Mutations in a minibinder against a ROK family protein

The target is a ROK family protein from Chloroflexota.

Target sequence: MRYIIGVDLGGTQIRVGLSTLEGEILKEERTLTLAAEGPEAVIGQIVDLVALVRKDVPEGGEVLGIGIGSPGPLDPFTGVVFNQPNMTGWVDVPLRDELAARTGLPVELGNDANAAGLGEWLYGGGKGTRNMVYVTISTGIGVGVIADGRLLLGHKGSAAEGGHHIIDWQTRETWENLAAGAGVARAAAALMPSYPDSLLHKLTESETLRADHVTAARRQNDPLAVKLMEREGDLIGVGLVNILYMYSPELILLGGGIVTHNPYLIEHATKVIRENVFAAYQDVPVRLAELGGRAGLLGAVALYATKVSA

Starting minibinder sequence, the first template: GKIELHVSVTEENPEEDEAWDLVLALSAEWMELTANKEDPDKAAKILARIRRLASDFGFNLPVEEN

Predicted starting complex, target first:
């Protein structure tokens, strides 16, 4: 029986899982990323967790390799992470080759959003499609594109950075700047003085304002929170119009906490799409992504699994 | 300073997962305060809360010291 190890590398957490080729996770190890300690410390953590999950390989089983999803910017063809601003000292780190040397296993490296999109395509809501777009909306906006039956990588793996699309030509604000969690929080902070009775004042007395506070206030029909989430639905819709025209997918999958906790945003965004696209695009389904919290880990598995299937 | 915690997962445990998510959020705040050298009393309180959660849920890995 053959297995793949998936590594979901983040600035806060590392997750490592032992998986079948079909995406069935047998064991997962999690740790806090030693982000301030430099690349050697972080790579050491990954190597240690890989060793731990390898102990759970059934007798006679074989680990084919490692798939690793990482925040970018990175080049999946050279295996190099160029600059990871959330982790100290990550400048031109040869992550693929260093892991391969230290584990003795082949390694495939990919951007985290591409990995999650590939995971949904192989194991989740995108199965059976040839043209699909995955969008995650959380602290940032990530996009992964399956175009004509393969992951769209582009030059140096840099295609499909939809979160960085400029959507306001005058202010140069990007989709991510406006619609990801920080953008929601920034809009809330700017409007709170005009809404002195908003629940947001009480909810943030002892906490930094976050998008989940807006979600909580919206559930209680707070007028500012309602306005903010209407804005969010419009912004999501605008970005998806651009995605439809750029990639012509047969399916869009939305992940990340903002949409997962506010599923009515899908219907709002769909209305915006119908009002702003040619008839051919109006019936493209927009759905919640299926893999949820395991999208990163299964996406990492998928990075390697697609090489075996090819 | 650094925080070293570990969780092994073979079956989903919602209470454990919720506790781990809280540790992640607190750790992110702690790292930001420490990196900016801001409010050492608040950073110490957050660290104590992280360690309490880790003790309550057994997040510490038995790691051999070398």
């Amino acid at each position: 029986m053959r297995y793949i190890i998936g590594v979901d590398l983040g600035g806060t957490q590392i997750r490592v899982g032992l998986s079948t080729l079909e995406g069935e996770i047998l064991k997962e190890e999690r740790t806090l990323t030693l982000a301030a300690e430099g690349p050697e410390a972080v790579i050491g953590q990954i190597v240690d967790l890989v060793a731990l999950v390898r102990k759970d390989v059934p007798e006679g089983g074989e680990v084919l390799g490692i798939g690793i999803g990482s925040p970018g910017p990175l080049d999946p063809f050279t295996g190099v992470v160029f600059n990871q601003p959330n982790m100290t000292g990550w400048v031109d780190v040869p992550l693929r080759d260093e892991l391969a040397a230290r584990t003795g296993l082949p390694v495939e490296l990919g951007n985290d959003a591409n990995a999650a999109g590939l995971g949904e395509w192989l194991y989740g809501g995108g199965k059976g499609t040839r043209n699909m777009v995955y969008v995650t909306i959380s602290t940032g906006i990530g996009v992964g594109v399956i175009a004509d039956g393969r992951l769209l990588l582009g030059h140096k793996g840099s295609a499909a950075e939809g979160g960085h699309h400029i959507i306001d030509w005058q202010t140069r604000e990007t989709w991510e700047n406006l619609a990801a969690g920080a953008g929601v929080a920034r809009a809330a902070a700017a409007l709170m003085p005009s809404y002195p009775d908003s629940l947001l004042h009480k909810l943030t007395e002892s906490e930094t304002l976050r998008a989940d506070h807006v979600t909580a206030a919206r559930r209680q029909n707070d007028p500012l929170a309602v306005k903010l989430m209407e804005r969010e639905g419009d912004l999501i819709g605008v970005g998806l119009v651009n995605i439809l025209y750029m990639y012509s997918p047969e399916l869009i999958l939305l992940g990340g906490g903002i949409v997962t906790h506010n599923p009515y945003l899908i219907e709002h965004a769909t209305k915006v799409i119908r009002e702003n696209v040619f008839a051919a695009y109006q019936d493209v389904p927009v759905r919640l992504a299926e893999l949820g919290g395991r999208a990163g880990l299964l996406g990492a598995v998928a990075l390697y699994a697609t090489k075996v299937s090819a | 300073g650094k925080i070293e915690l570990h969780v092994s997962v073979t079956e989903e445990n919602p209470e454990e997962d919720e506790a781990w998510d809280l540790v992640l959020a607190l750790s992110a705040e702690w790292m930001e305060l420490t990196a900016n050298k801001e409010d050492p009393d608040k950073a110490a309180k957050i660290l104590a809360r992280i360690r309490r959660l880790a003790s309550d849920f057994g997040f510490n890995l038995p790691v051999e010291e070398n």

All structures and binding effects described here are computed rather than measured, and they could be wrong.

1. Trial 1 makes the mutation I3V in strand 1 of the binder. In the template, the I3 side chain lies against L32 of the target, a hydrophobic contact at the strand's start. Predicted binding is reduced, and the template stays as it is. V3 still reaches L32, but the neighbouring binder residue K2 loses its contact with the target's L34. Valine is slightly smaller than isoleucine, so a likely reason is that it covers less hydrophobic surface here.

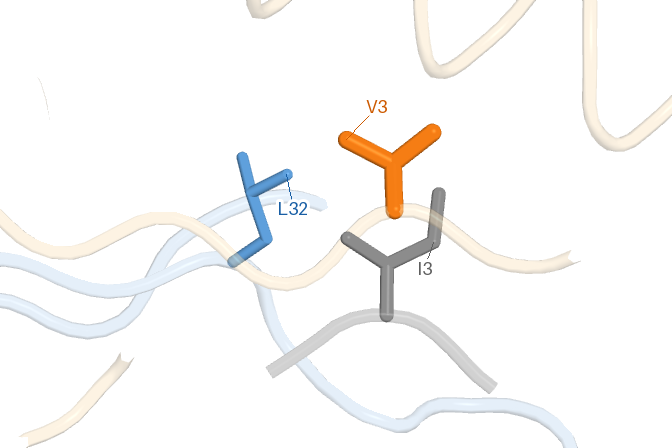
Close-up of I3V, with the old side chain in gray, the new one in orange and the target's L32 in blue. Only one of the repeated predictions is pictured each time, with dashes for its possible hydrogen bonds; only those that persist from model to model count as bonds in the text.

2. Trial 2 turns to helix 1 of the binder with W20E. W20 is a broad contact in the template: it forms an H-bond to the target's Q13 and covers parts of R30, T31 and L32. The mutation replaces a large aromatic side chain with a smaller, negatively charged one, close to the positive charge of R30. The predicted effect is strongly negative, and the template is kept. The model no longer settles on a reliable binding pose, so no new contacts can be read for E20. The probable cause is the loss of aromatic surface over T31 and L32, which a possible attraction to R30 does not replace.

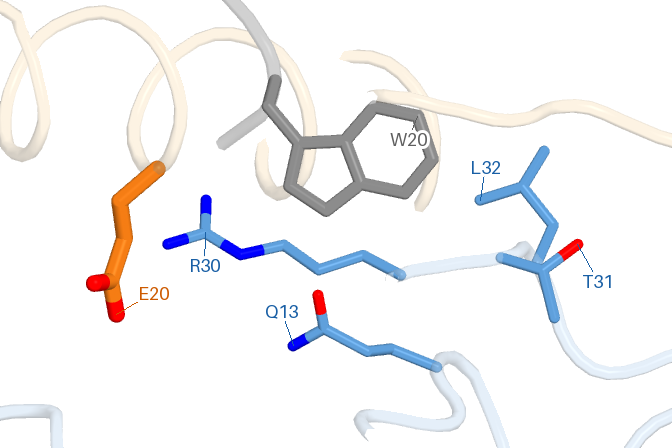
Close-up of W20E, laid onto the earlier design's pose, with the target's Q13, R30, T31 and L32.

3. Trial 3 returns to strand 1 with H6W. In the template, H6 forms an H-bond to E29 of the target, a polar contact with an acidic residue. Tryptophan is larger and much more hydrophobic. The predicted effect is negative, so H6 remains in the template. W6 lies against the target's T31 instead, and the H-bond to E29 is gone. The larger surface seems not to make up for the lost polar contact.

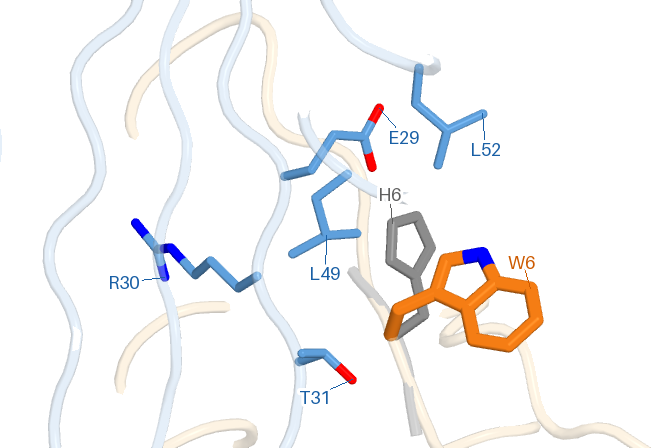
Close-up of H6W, with the target's E29, R30, T31, L49 and L52.

4. Trial 4 makes the mutation L24Q in helix 1. L24 rests on T12 and Q13 of the target, and glutamine keeps a similar length while exchanging a hydrophobic end for a polar amide. Predicted binding is reduced, and the template does not change. Q24 gains an H-bond to T12, still touches Q13 and also meets L32. On contacts alone this looks like a fair exchange. The likely cost is placing a polar group against hydrophobic L32, where it loses contact with water.

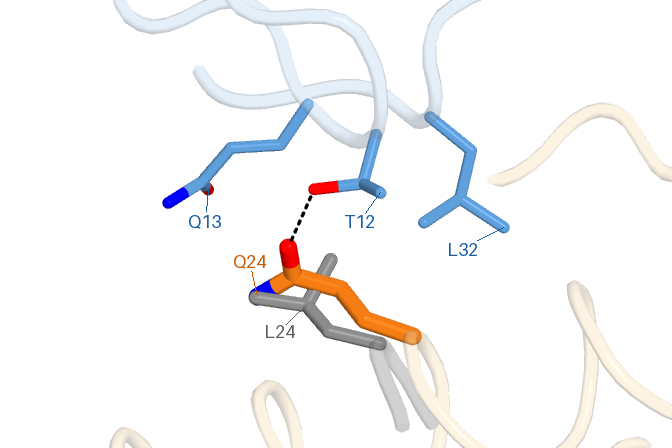
Close-up of L24Q, with the target's T12, Q13 and L32.

5. Trial 5 enlarges a strand 1 side chain with V9I. V9 pairs with the target's E28 through a backbone-backbone H-bond, while its side chain sits against R30. Isoleucine keeps the hydrophobic character and adds a little bulk. Predicted binding is unchanged, and V9 stays in the template. I9 preserves the backbone pairing and the R30 contact, and it now touches E28 as well. The added surface probably earns little because both neighbours are charged rather than hydrophobic.

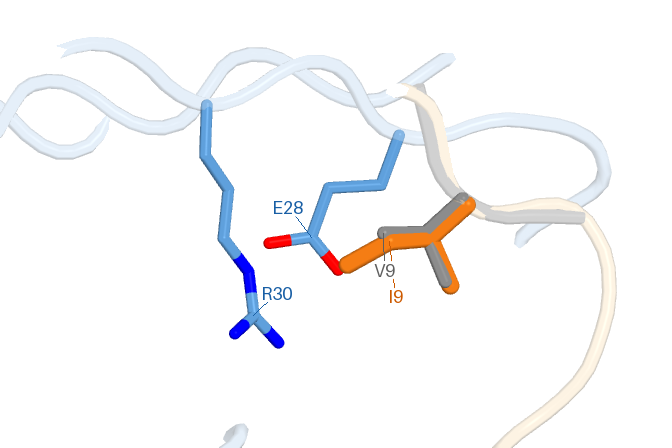
Close-up of V9I, with the target's E28 and R30.

6. Trial 6 combines two mutations, V7D/E16A. V7, in strand 1, has a backbone-backbone H-bond with R30 of the target, but its side chain makes no notable contact. E16, in helix 1, has no steady contact with the target. One mutation therefore adds a negative charge beside R30, and the other removes one from the helix. The predicted effect is positive, and the double mutant becomes the template. D7 keeps the backbone pairing and adds a salt bridge with R30, while A16 only grazes that residue. V9 now also touches E28, although K2 loses L34. Opposite charges at D7 and R30 offer a plausible reason, but the two mutations are not tested separately, so their shares are unknown.

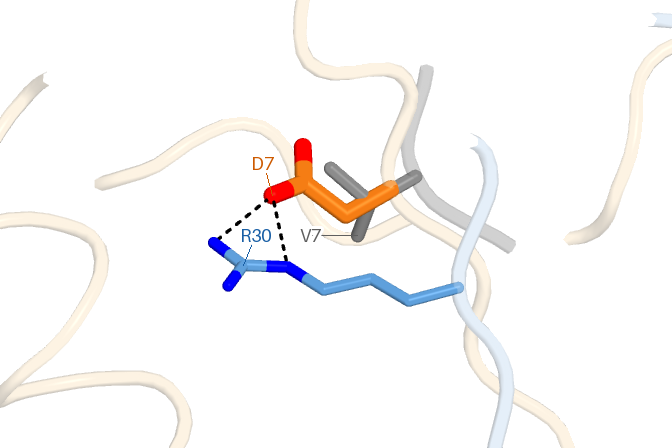
Close-up of V7D, with the target's R30.

7. Trial 7 makes the mutation L22A in helix 1. L22 has no steady contact with the target, so the mutation trims a large hydrophobic side chain at a position that does not take part directly in the interface. Predicted binding is unchanged, and the template stays the same. A22 has no steady target contact either. The simplest reading is that side-chain size at this position matters little to the interface.

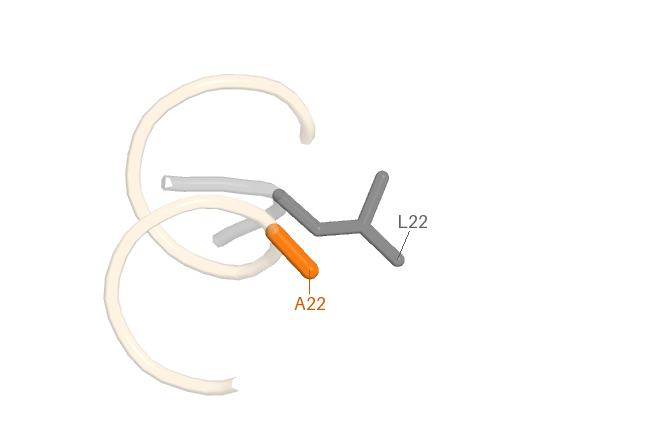
Close-up of L22A, where no target residue is close enough to be drawn.

8. Trial 8 moves to the loop at the binder's C-terminal end with E65L. E65 makes no steady contact with the target. Leucine removes its negative charge and puts a hydrophobic side chain in its place. The predicted effect is strongly negative, and E65 is retained. The binder takes up a different pose, in which L65 just reaches the target's L32. Since the whole arrangement shifts, this one slight contact does not explain the result. An exposed hydrophobic residue may favour another way of docking, but that remains a guess.

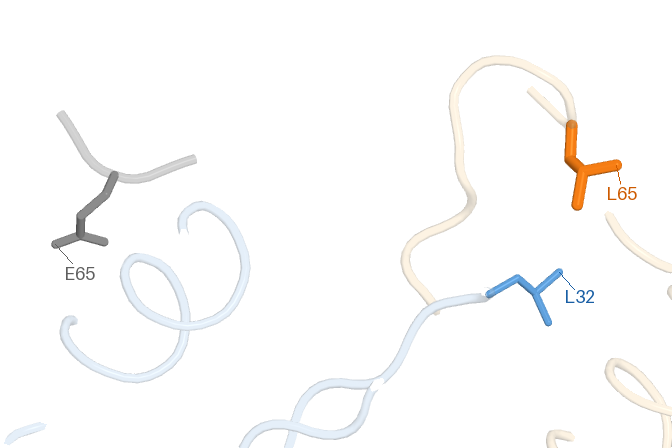
Close-up of E65L, with the old binder laid onto the new pose and the target's L32 shown.

9. Trial 9 makes the mutation K42R in helix 2. K42 lies at the edge of the interface, where it makes only marginal contact with T208 of the target. Arginine keeps the positive charge and offers more ways to form H-bonds. Predicted binding is unchanged, so K42 stays. R42 does form an H-bond to T208, yet this brings no predicted gain. Perhaps the new bond merely replaces H-bonds that the side chain would otherwise make with water.

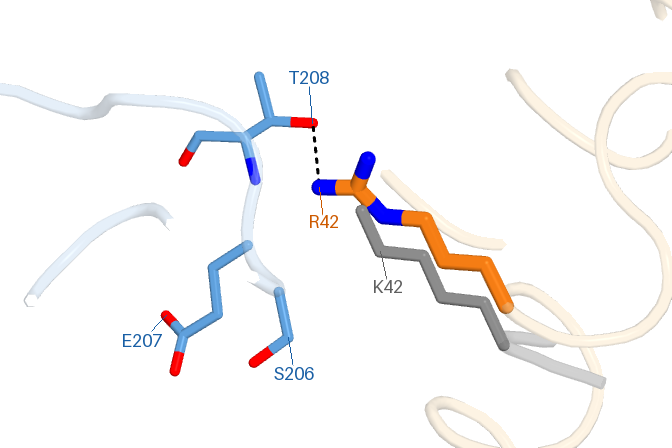
Close-up of K42R, with the target's S206, E207 and T208.

10. Trial 10 makes the mutation V9D, placing an acidic residue in strand 1. In the current template, V9 has a backbone-backbone H-bond with E28 of the target, and its side chain touches both E28 and R30. Aspartate could in principle be drawn to R30, but it also comes close to the negative charge of E28. The predicted effect is strongly negative, and V9 is kept. D9 retains the backbone H-bond but loses the side-chain contacts with both residues. Repulsion from E28 is a likely contributor.

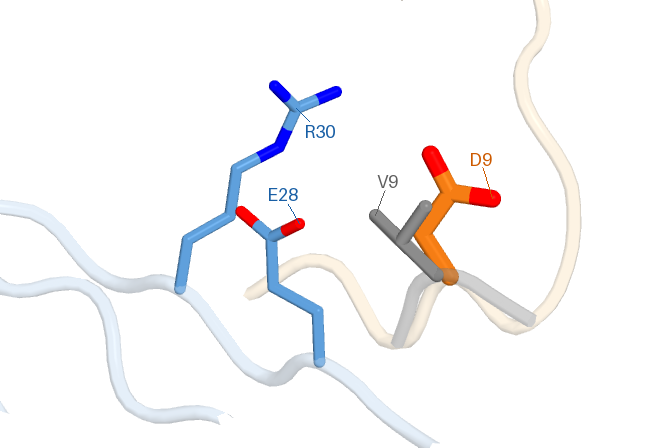
Close-up of V9D, with the target's E28 and R30.

11. Trial 11 changes the neighbouring strand position with S8D. S8 is small and polar, and it forms an H-bond to E29 of the target. Aspartate is also polar, but it is larger and carries a negative charge. Predicted binding is strongly reduced, and S8 remains in the template. The model gives no dependable pose for this variant, so the fate of the E29 contact is unknown. Charge repulsion between D8 and E29 is the most direct explanation.

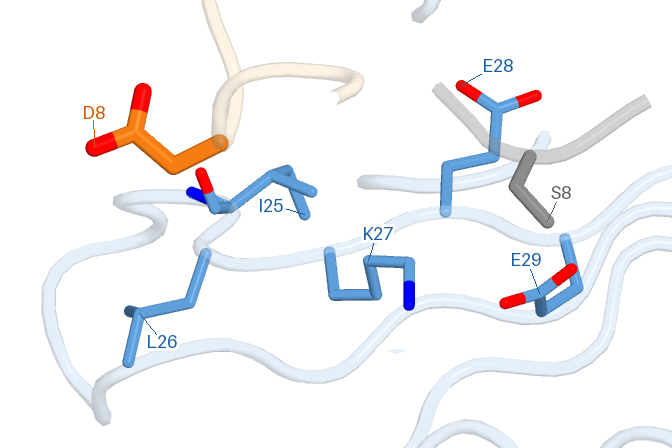
Close-up of S8D, laid onto the earlier design's pose, with the target's I25, L26, K27, E28 and E29.

12. Trial 12 makes the mutation D7G in strand 1. D7 pairs with R30 of the target in two ways, through a backbone-backbone H-bond and through a side-chain salt bridge. Glycine can keep the first but has no side chain for the second. Predicted binding is reduced, and D7 stays. G7 does retain the backbone H-bond. Elsewhere, I3, L5 and W20 lose their contacts with L32, while E12 gains one with R294 and M31 gains one with L32. Loss of the charge pairing with R30 probably accounts for at least part of the decline.

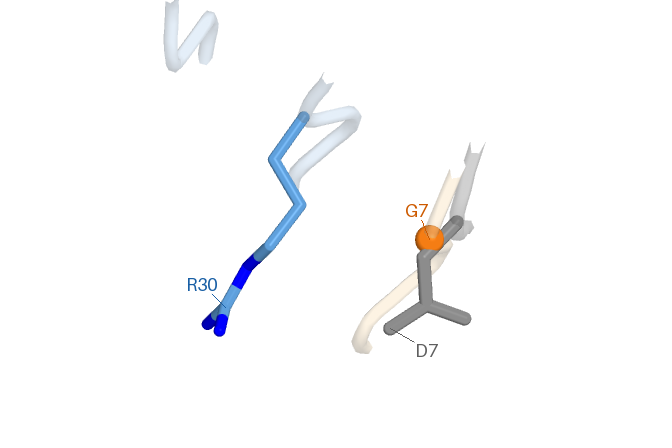
Close-up of D7G, with the target's R30.

13. Trial 13 pairs two helix 1 mutations, L24N/S27T. L24 rests on Q13 of the target, and S27 only skims L32. The first mutation gives a shorter, polar side chain, and the second adds a methyl group. The predicted effect is strongly negative, and neither mutation is carried forward. N24 and T27 both lie against L32, K2 forms a salt bridge with E37, and E12 touches R294. These added contacts do not account for the decline. Polar N24 beside hydrophobic L32 is a possible cause, but the pair cannot be separated.

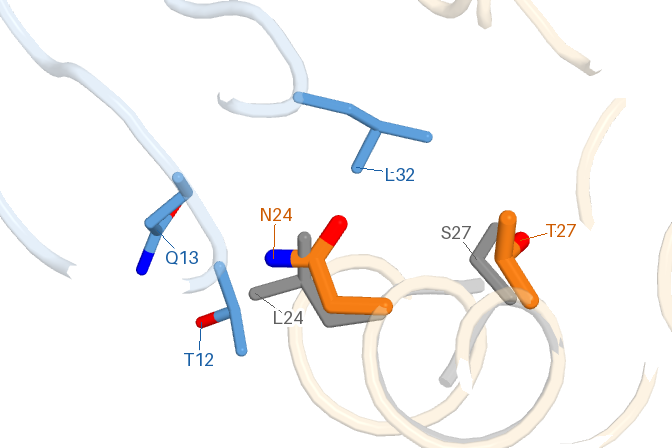
Close-up of L24N/S27T, with the target's T12, Q13 and L32.

14. Trial 14 makes the mutation V23A in helix 1. V23 lies against L32 of the target, and alanine keeps the position hydrophobic but makes it smaller. Predicted binding is improved, and A23 enters the template. A23 itself has no steady target contact, and L5 and W20 also lose theirs with L32. In return, L24 reaches T12, M31 meets L32 and E12 touches R294. The smaller side chain may give its neighbours room to settle differently, though the contacts do not settle the matter.

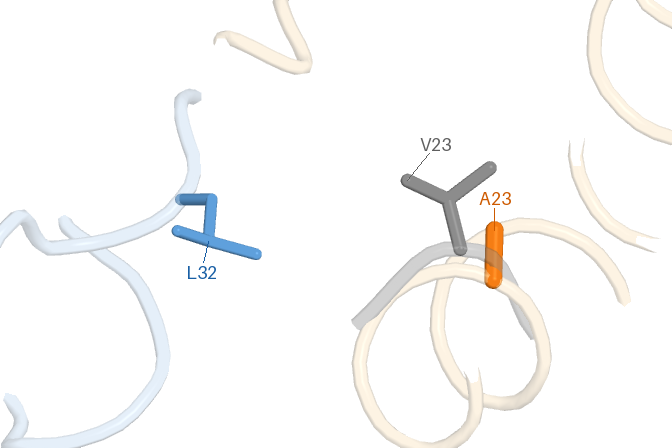
Close-up of V23A, with the target's L32.

15. Trial 15 makes the mutation P62T in strand 2. P62 has no steady contact with the target, so any effect would have to be indirect. Threonine is polar and, unlike proline, suits the regular backbone H-bonding of a strand. The predicted effect is positive, and T62 joins the template. T62 makes no steady target contact either, so the interface does not explain the gain. A better-formed strand within the binder is one possibility.

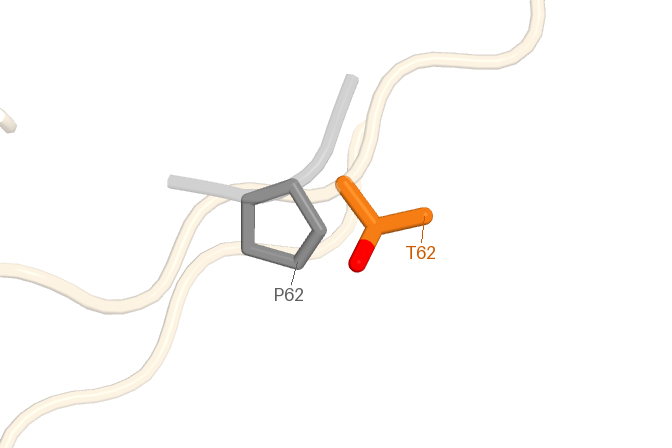
Close-up of P62T, where no target residue is close enough to be drawn.

The best design overall is the one from trial 15, which carries V7D/E16A/V23A/P62T. Its predicted binding is strongly improved over the starting design, and its modelled pose is confident.

Final minibinder sequence: GKIELHDSVTEENPEADEAWDLALALSAEWMELTANKEDPDKAAKILARIRRLASDFGFNLTVEEN

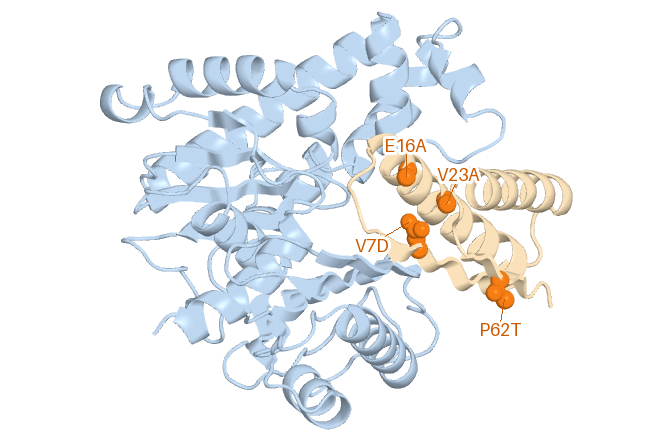
The whole final complex, with the target in pale blue, the binder in pale orange and the side chains that differ from the start as orange spheres.

What this target wants from a binder, as far as the predictions show, is a strand and a helix that together cover the stretch from E28 to L32. In strand 1, position 7 favours an acidic side chain facing R30: D7 does better than G7, although its gain over V7 came together with E16A. Positions 6 and 8 face E29 and favour H6 and S8, with a bulky W6 or an acidic D8 both costing predicted binding. Position 9 favours a hydrophobic side chain, either valine or isoleucine, and tolerates aspartate poorly. Position 3 favours isoleucine over valine against L32.

In helix 1, position 20 favours the large aromatic W20 over Q13, R30 and T31. Position 24 favours leucine; glutamine is worse there, and asparagine is worse when joined with S27T. Position 23 favours the small A23, which shows that filling every space against L32 is not always best. At the edges, the final model adds salt bridges from K2 to E37, E12 to R294 and R49 to E207, but no trial tests these residues directly.

The predictions advise against placing new negative charge near E28 and E29, polar side chains against L32, or a hydrophobic residue at position 65. They also suggest that an added contact is a weak guide by itself: Q24 and R42 each gain an H-bond without improving predicted binding, while T62 improves it without touching the target.